User: A phenylalanine set in a loop is the most distinctive residue at this site on the polymerase beta nucleotidyltransferase domain-containing protein from Xanthomonadaceae. What does a nanobody need to bind there?

The target sequence: MDLEVIEAVLLKWARQEPIIAKIHLFGSRLRGDHRPDSDIDIAVELDLSAAPGVDFSDGFATFSRYSEHWEAELAQRLPIPVDLEFYHGPEETPILHAGLERSGKLIYEKFR

The starting nanobody: QVQLVESGGGLVQPGGSLRLSCAASGRVFEKNAINWVRQPPGKGLEWVSGISVDGNAPVYADSVEGRFTIIRDNDKKMVYLQMTSLKTEDTAVYYCAKDSPYKLFYRLQLGSEGQGTQVTVSS

Co-folded model of the target and the binder:
Amino acid sequence: MDLEVIEAVLLKWARQEPIIAKIHLFGSRLRGDHRPDSDIDIAVELDLSAAPGVDFSDGFATFSRYSEHWEAELAQRLPIPVDLEFYHGPEETPILHAGLERSGKLIYEKFR
Amino acid sequence: QVQLVESGGGLVQPGGSLRLSCAASGRVFEKNAINWVRQPPGKGLEWVSGISVDGNAPVYADSVEGRFTIIRDNDKKMVYLQMTSLKTEDTAVYYCAKDSPYKLFYRLQLGSEGQGTQVTVSS
């Protein structure tokens, strides 16, 4: 599947989810060294101001609440599994941050 | 610095009950909401429940709501997780944390976090 097709599906999905602030593509599929059956690696940043309920964990609880549902939705739209990871900046998620700086691609940003 | 110590895990059958305890020391307890987080075998961390500083605002992951109760006793500097109707999916090492679960995850990768408390639900 072409990377541009994957990005278009992810963009359409993200626009339907008010609590998603940004989506970054990363990992082997972005680098082009993936196996055909490799997961699609996506880092998700949240807009916690749009989230229902209370979150005492800086977004981890909110991400955990939605991530399985989101992966199931994306499995209906893409023939390969999506692996969602929560990104919350360099201080809270330093390992993912370093990976995104090296080879990540911002594909969706909510703002306006 | 290990400021929160978990205990109360064990082996139970599906449908069983356990109560986990989180003992805090010093000022860590007074100023922070407390979360329970678990790590199932071979998987990443999963948030379970959290409770406000005053103990009056418990919150739960959908997968445990109605089965687990988080309780905060500020006089004893303890937080509890009362677990009932346990399922095999609840098998995990359970941790309590005052800060971001992502900082807990980082400490676990470095080997600098405590052992947590193991819950095993098996027939």

Model: Comparing each mutant with the running best shows what the site favors. Every structure and outcome here is a computational prediction, and none comes from an assay. Mutations are all in the binder, and numbering runs sequentially along each chain, with no antibody scheme.

User: True or false: V59L is predicted to weaken binding.

Model: True, predicted binding weakens. Leucine lengthens a hydrophobic side chain just past CDR2. Neither the start nor the mutant has a reliable placement on the target, so contacts cannot explain the difference. The start remains the running best.

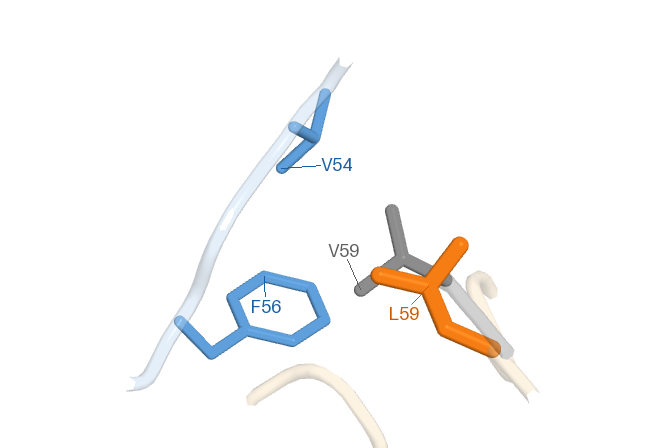
V59L near target Val54 and Phe56, with the old side chain gray, the new one orange and target residues blue. Throughout, dashed lines are the polar contacts of just the one model drawn; a bond that most other predictions lack is treated as absent in the text.

User: Is N35V predicted to improve on the running best?

Model: No, it is a predicted step backward. Just after CDR1, an amide able to form hydrogen bonds gives way to a branched hydrocarbon. The binding geometry is uncertain with either, and the binder keeps Asn35.

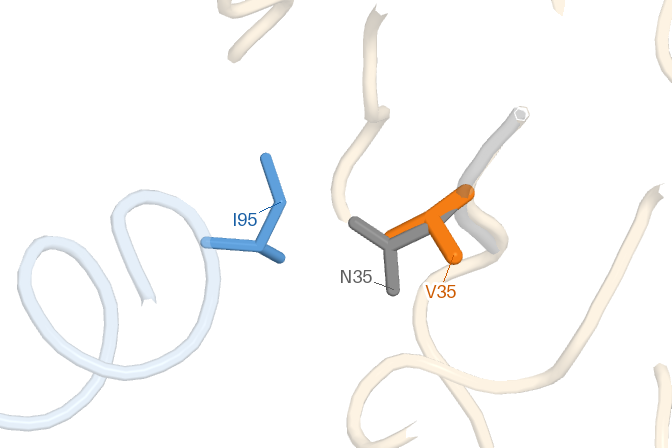
An overlay of N35V, with target Ile95.

User: Does I51V+S52T+P101K compromise binding?

Model: Yes, modelled binding suffers. Two conservative changes in CDR2 accompany the replacement of a rigid CDR3 proline with a flexible, charged lysine. With three mutations and no trustworthy complex, none can be singled out, and all are dropped.

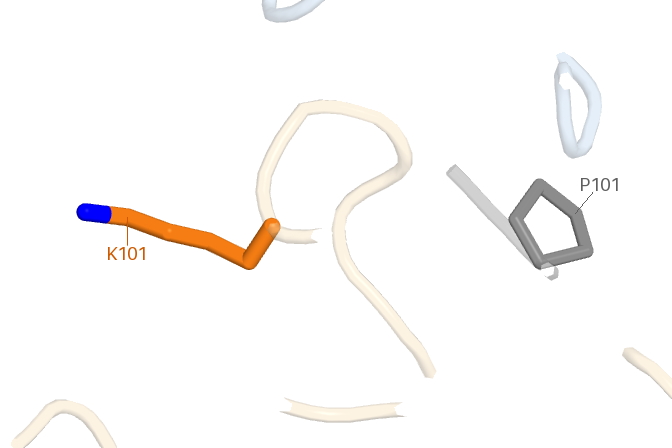
An overlay of P101K, with no target residue near enough to draw.

User: Describe the change in predicted affinity from Y102F.

Model: Predicted affinity rises, and this mutant becomes the running best. The binder now has a well-defined placement, with Phe102 in CDR3 lying against target Asp58, Phe60, Phe86, His88, Glu92 and Thr93. Only a hydroxyl is removed, which suggests that this partly aromatic pocket either lacks room for it or cannot repay the cost of taking it out of water.

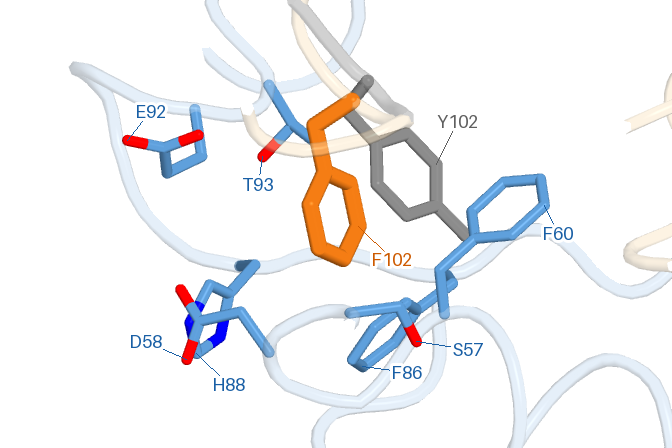
Y102F among target Asp58, Phe60, Phe86, His88, Glu92 and Thr93.

User: Give me a call on Y106L: keep, cut, or indifferent?

Model: Keep; predicted binding improves. Like the tyrosine before it, leucine at this CDR3 position rests on target Pro94 and Ile95, both in a helix. A smaller aliphatic side chain may fit that nonpolar patch more comfortably. The gain comes even though binder Ser100 loses a hydrogen bond to target Glu92.

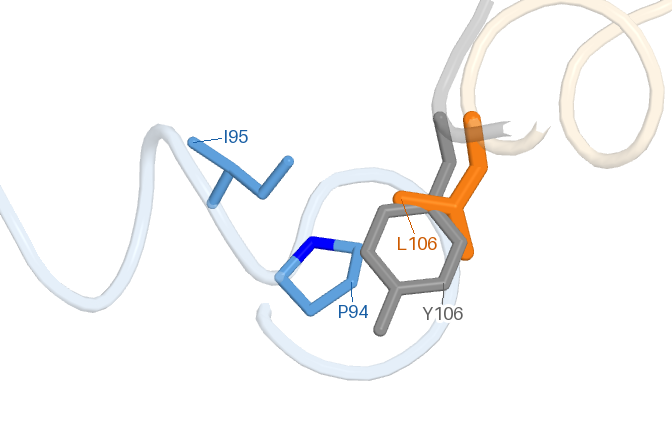
Y106L beside target Pro94 and Ile95.

User: True or false: L106Q makes the nanobody a weaker binder.

Model: True, it is predicted to be far weaker. Where binder Leu106 covers target Pro94 and Ile95, the mutant has no dependable placement at all. Glutamine is of similar size, so the likely problem is its polar amide, which those hydrocarbon side chains cannot satisfy. Leucine stays.

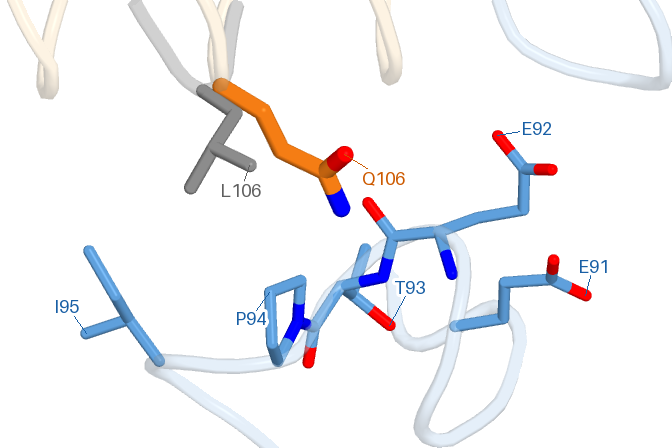
An overlay of L106Q, with target residues Glu91 through Ile95.

User: Is N35L+G50E+I51Y expected to be an improvement?

Model: No, it is a large predicted step backward and is discarded. In the running best, binder Asn35 hydrogen-bonds to the backbone of target Phe56, while binder Gly50 and Ile51 just graze that residue. The mutant cannot be placed reliably. Leucine's side chain cannot make the bond, and glutamate and tyrosine may crowd the area, but their separate effects are unknown.

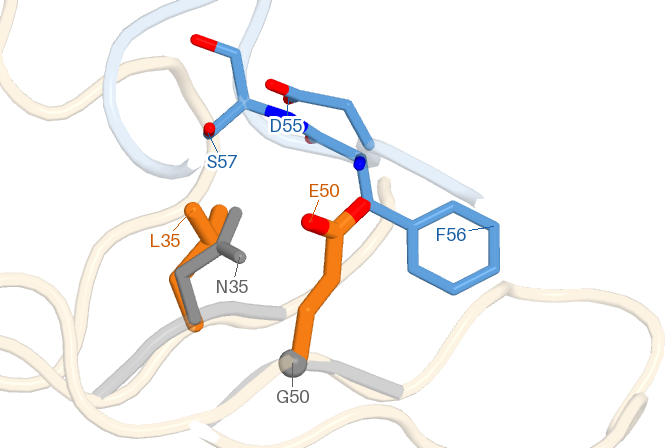
An overlay of N35L+G50E, with target Asp55, Phe56 and Ser57.

User: Does L106K compromise binding relative to the running best?

Model: Yes, severely, in the prediction. Leucine's packing on target Pro94 and Ile95 gives way to an uncertain complex, even with target Glu91 nearby as a possible partner for lysine. Together with the glutamine result, this suggests that the patch prefers a nonpolar side chain, and the binder retains Leu106.

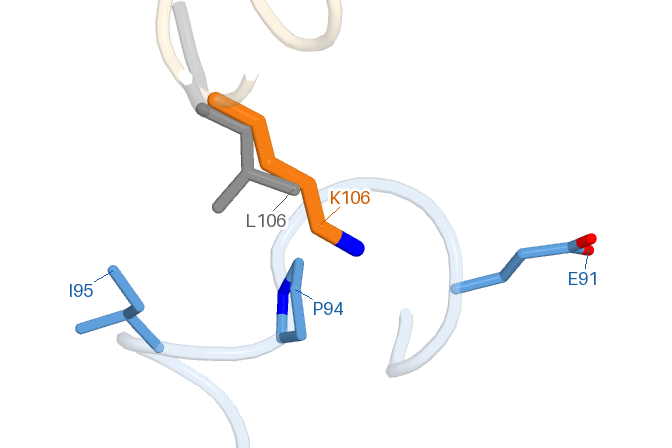
An overlay of L106K, with target Glu91, Pro94 and Ile95.

User: How does predicted affinity change with I51V+V59A+S100R?

Model: Predicted affinity falls sharply, so none is carried forward. Beforehand, binder Val59 rests against target Phe56, binder Ile51 brushes it, and binder Ser100 lightly touches target Ser57, Asp58 and Glu92. Afterward, no clear binding mode emerges. Thinner packing around the phenylalanine could be responsible, as could the bulk of arginine.

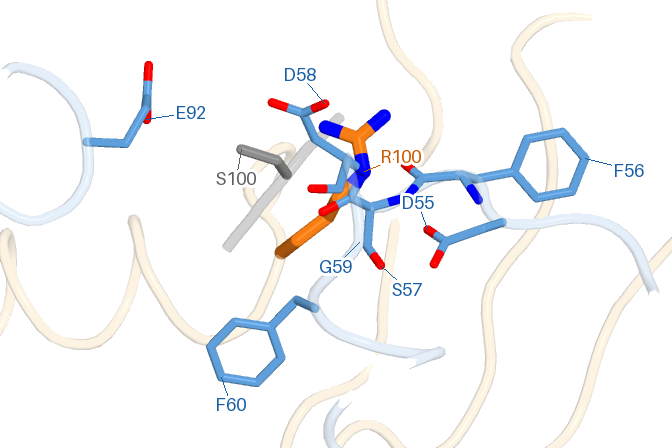
An overlay of S100R, with target Asp55 through Phe60 and Glu92.

User: Keep, cut, or indifferent on S100Y?

Model: Cut; computed binding is much worse. The small CDR3 serine only skims target Ser57, Asp58 and Glu92, yet with tyrosine the binder loses its well-defined placement. A light contact need not mean spare room, and the ring probably does not fit.

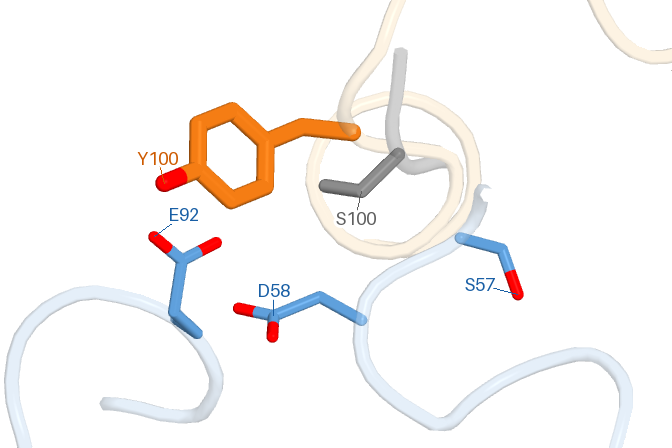
S100Y beside target Ser57, Asp58 and Glu92.

User: True or false: F105L weakens predicted binding.

Model: False, predicted binding strengthens, making this the running best. Binder Phe105 in CDR3 packs against target Phe60, whereas leucine hardly reaches it. Reduced contact does not itself explain the gain, though the smaller side chain might let the loop settle more easily.

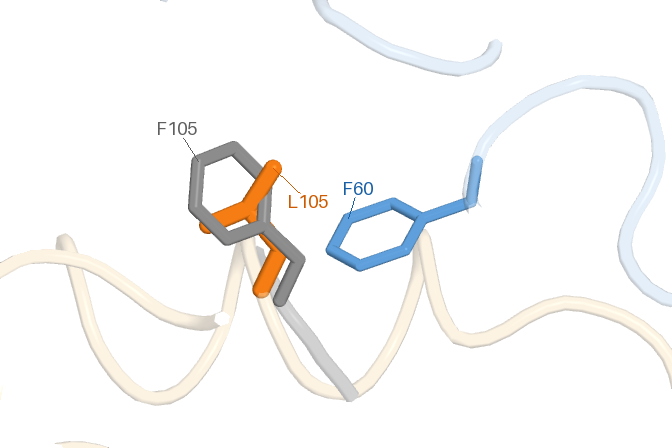
F105L beside target Phe60.

User: With Leu105 in the binder, is S100Y predicted to be an improvement?

Model: No, it is again a large predicted setback. Binder Ser100 now sits against target Ser57, and tyrosine once more leaves the complex unresolved. The same result in two backgrounds strengthens the inference that space is tight here. Serine stays.

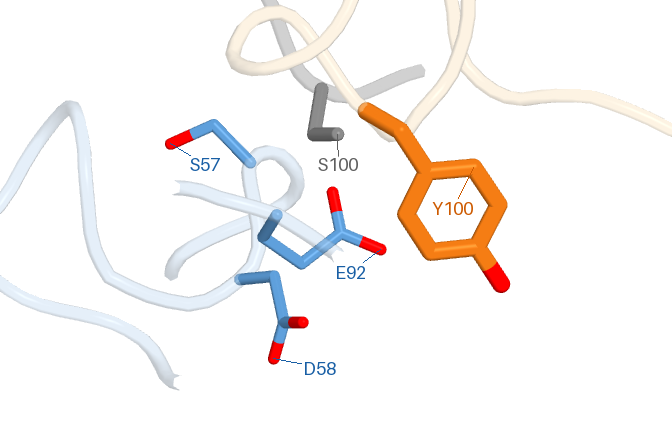
S100Y with target Ser57, Asp58 and Glu92.

User: Does Q109F compromise binding?

Model: Yes, modelled binding weakens, so the binder keeps Gln109. Both side chains at this CDR3 position contact target Ile95, but with phenylalanine, the neighboring binder Leu110 loses its own contact there. The ring may displace useful packing, even though it brings more hydrophobic surface.

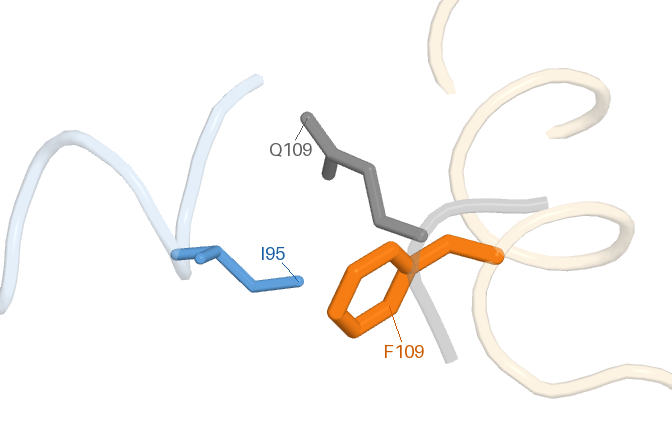
Q109F beside target Ile95.

User: Describe what G50F does to predicted affinity.

Model: Predicted affinity falls steeply. Binder Gly50, at the edge of CDR2, scarcely meets target Phe56. The new ring packs against it, but binder Ala33 and Ser52 lose their contacts with that residue, and binder Asn35 loses its hydrogen bond to the backbone. Glycine seems to leave the space that the target's ring occupies.

The mutant does gain salt bridges from binder Lys43 to target Glu68 and from binder Asp62 to target Arg65, plus a hydrogen bond from binder Ser100 to target Glu92. These apparently do not compensate, and glycine stays.

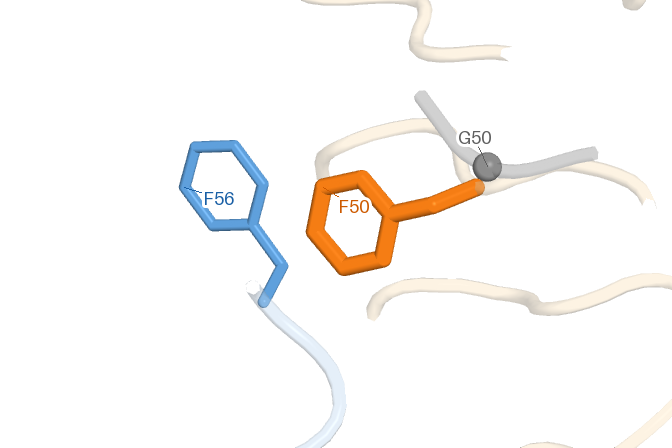
G50F beside target Phe56.

User: What is your call on F102H: keep, cut, or indifferent?

Model: Cut; predicted binding worsens greatly. Histidine still contacts target Phe86, His88 and Glu92 and adds a hydrogen bond to the backbone of target Asp58, but packing on target Phe60 and Thr93 disappears. Binder Glu46 also comes close to the like-charged target Glu68. As with tyrosine, polarity seems poorly suited to this pocket, even when it earns a hydrogen bond.

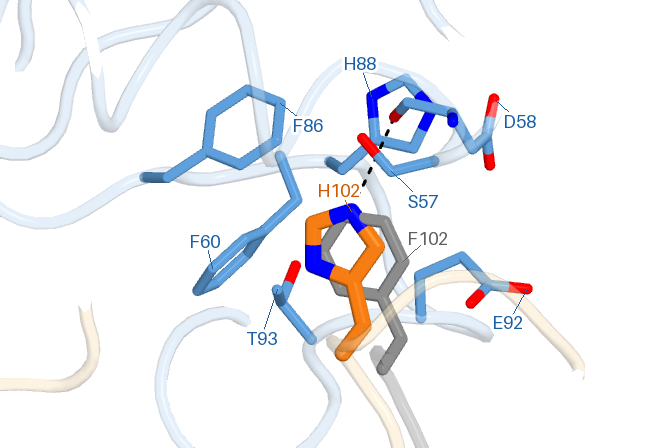
F102H among target Asp58, Phe60, Phe86, His88, Glu92 and Thr93.

User: True or false: V28G+P58A+F102L makes a weaker binder.

Model: False, it is predicted to be stronger, and all three mutations enter the running best. Binder Leu102 keeps the phenylalanine's contacts with target Phe60, Phe86, His88, Glu92 and Thr93, giving up only Asp58. Binder position 28, in CDR1, has no consistent target contact either way, while binder Ala58 in CDR2 gains a faint touch on target Phe56. Packing on target Ser57 passes from binder Ser100 to binder Asn35. Leucine appears compatible with the pocket, but the gain belongs to the combination.

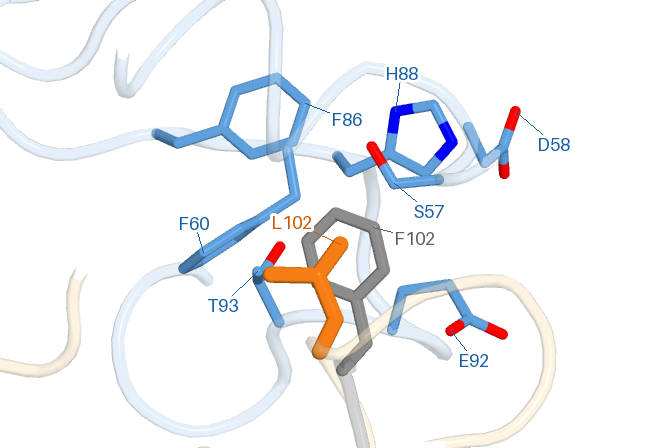
F102L among target Asp58, Phe60, Phe86, His88, Glu92 and Thr93.

User: Is L108S predicted to improve on the running best?

Model: No, predicted binding is far poorer, and leucine stays. Neither residue at this CDR3 position steadily touches the target, so the effect looks indirect. Binder Asn35, Leu45 and Gln109 lose their respective contacts with target Ser57, Phe60 and Ile95, while binder Ser100 gains one with target Asp58. The leucine may brace the loop in its binding shape.

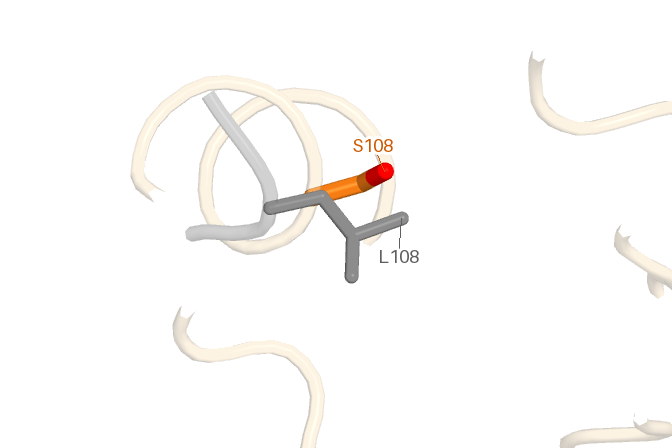
L108S, with no target residue near enough to draw.

User: Does P101I compromise binding?

Model: Yes, expected binding is much weaker, so the binder keeps Pro101. Both residues lie against target Ser57 and Phe60, but in the mutant, binder Asn35 comes away from target Ser57 and binder Ala57 from target Phe56. Proline restricts the backbone, and it probably holds a CDR3 shape that isoleucine cannot.

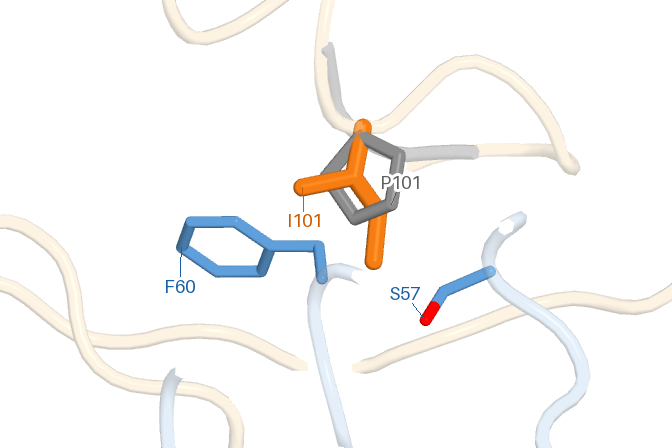
P101I beside target Ser57 and Phe60.

User: Describe the change in predicted affinity from S52T.

Model: Predicted affinity falls a long way, and serine stays. Either side chain at this CDR2 position contacts target Phe56, but with threonine, binder Ala33 and Ala57 no longer do. Binder Ser100 gains a contact with target Asp58. One added methyl group may be enough to nudge the target's ring out of a close fit.

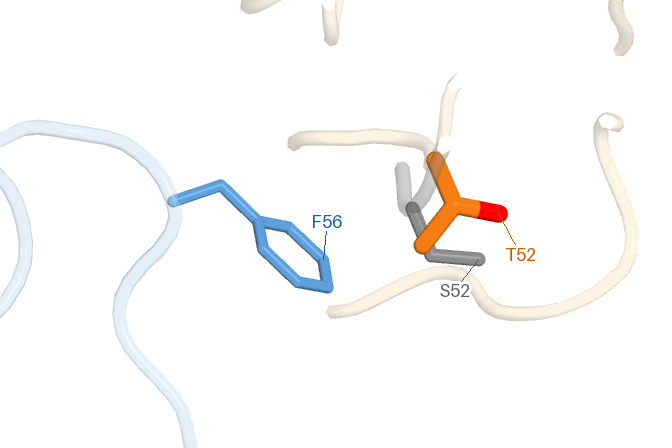
S52T beside target Phe56.

User: Which design is best overall?

Model: It is the one carrying V28G+P58A+Y102L+F105L+Y106L relative to the start. It is predicted to bind far better than the start, with a confidently modelled interface.

Its sequence: QVQLVESGGGLVQPGGSLRLSCAASGRGFEKNAINWVRQPPGKGLEWVSGISVDGNAAVYADSVEGRFTIIRDNDKKMVYLQMTSLKTEDTAVYYCAKDSPLKLLLRLQLGSEGQGTQVTVSS

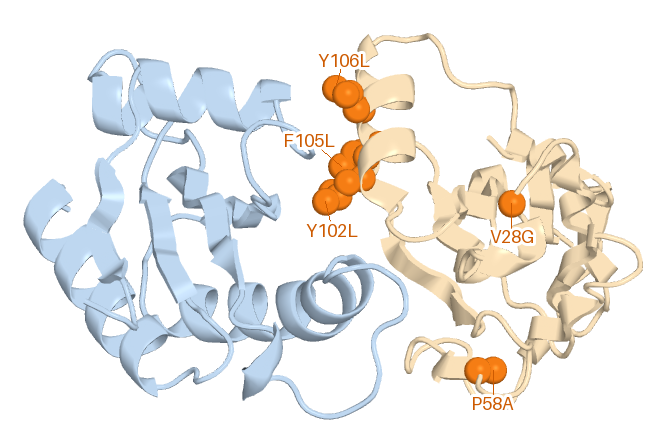
The whole final complex, with the target pale blue, the binder pale orange and side chains that differ from the start as orange spheres.

User: What does this target want from a binder?

Model: The predictions favor a snug cradle for target Phe56, built from binder Ala33, Ser52, Ala57 and Val59, with Gly50 leaving room and Asn35 hydrogen-bonding to the target backbone. At binder position 102, they favor leucine or phenylalanine for the pocket around target Phe60, Phe86 and His88. Binder Leu106 suits target Pro94 and Ile95, with binder Gln109 also meeting the isoleucine.

The framework contributes too: binder Leu45 and Trp47 contact target Phe60, and the tryptophan also rests on target Ala61 and makes a backbone hydrogen bond to target Ser64. In the binder's CDR3, the predictions prefer a small Ser100, a rigid Pro101, leucine over phenylalanine at 105, and Leu108 as a likely internal support.

They argue against polar or charged side chains at binder positions 102 and 106, added bulk at 50, 52, 100 and 109, and trading the close fit around target Phe56 for salt bridges elsewhere.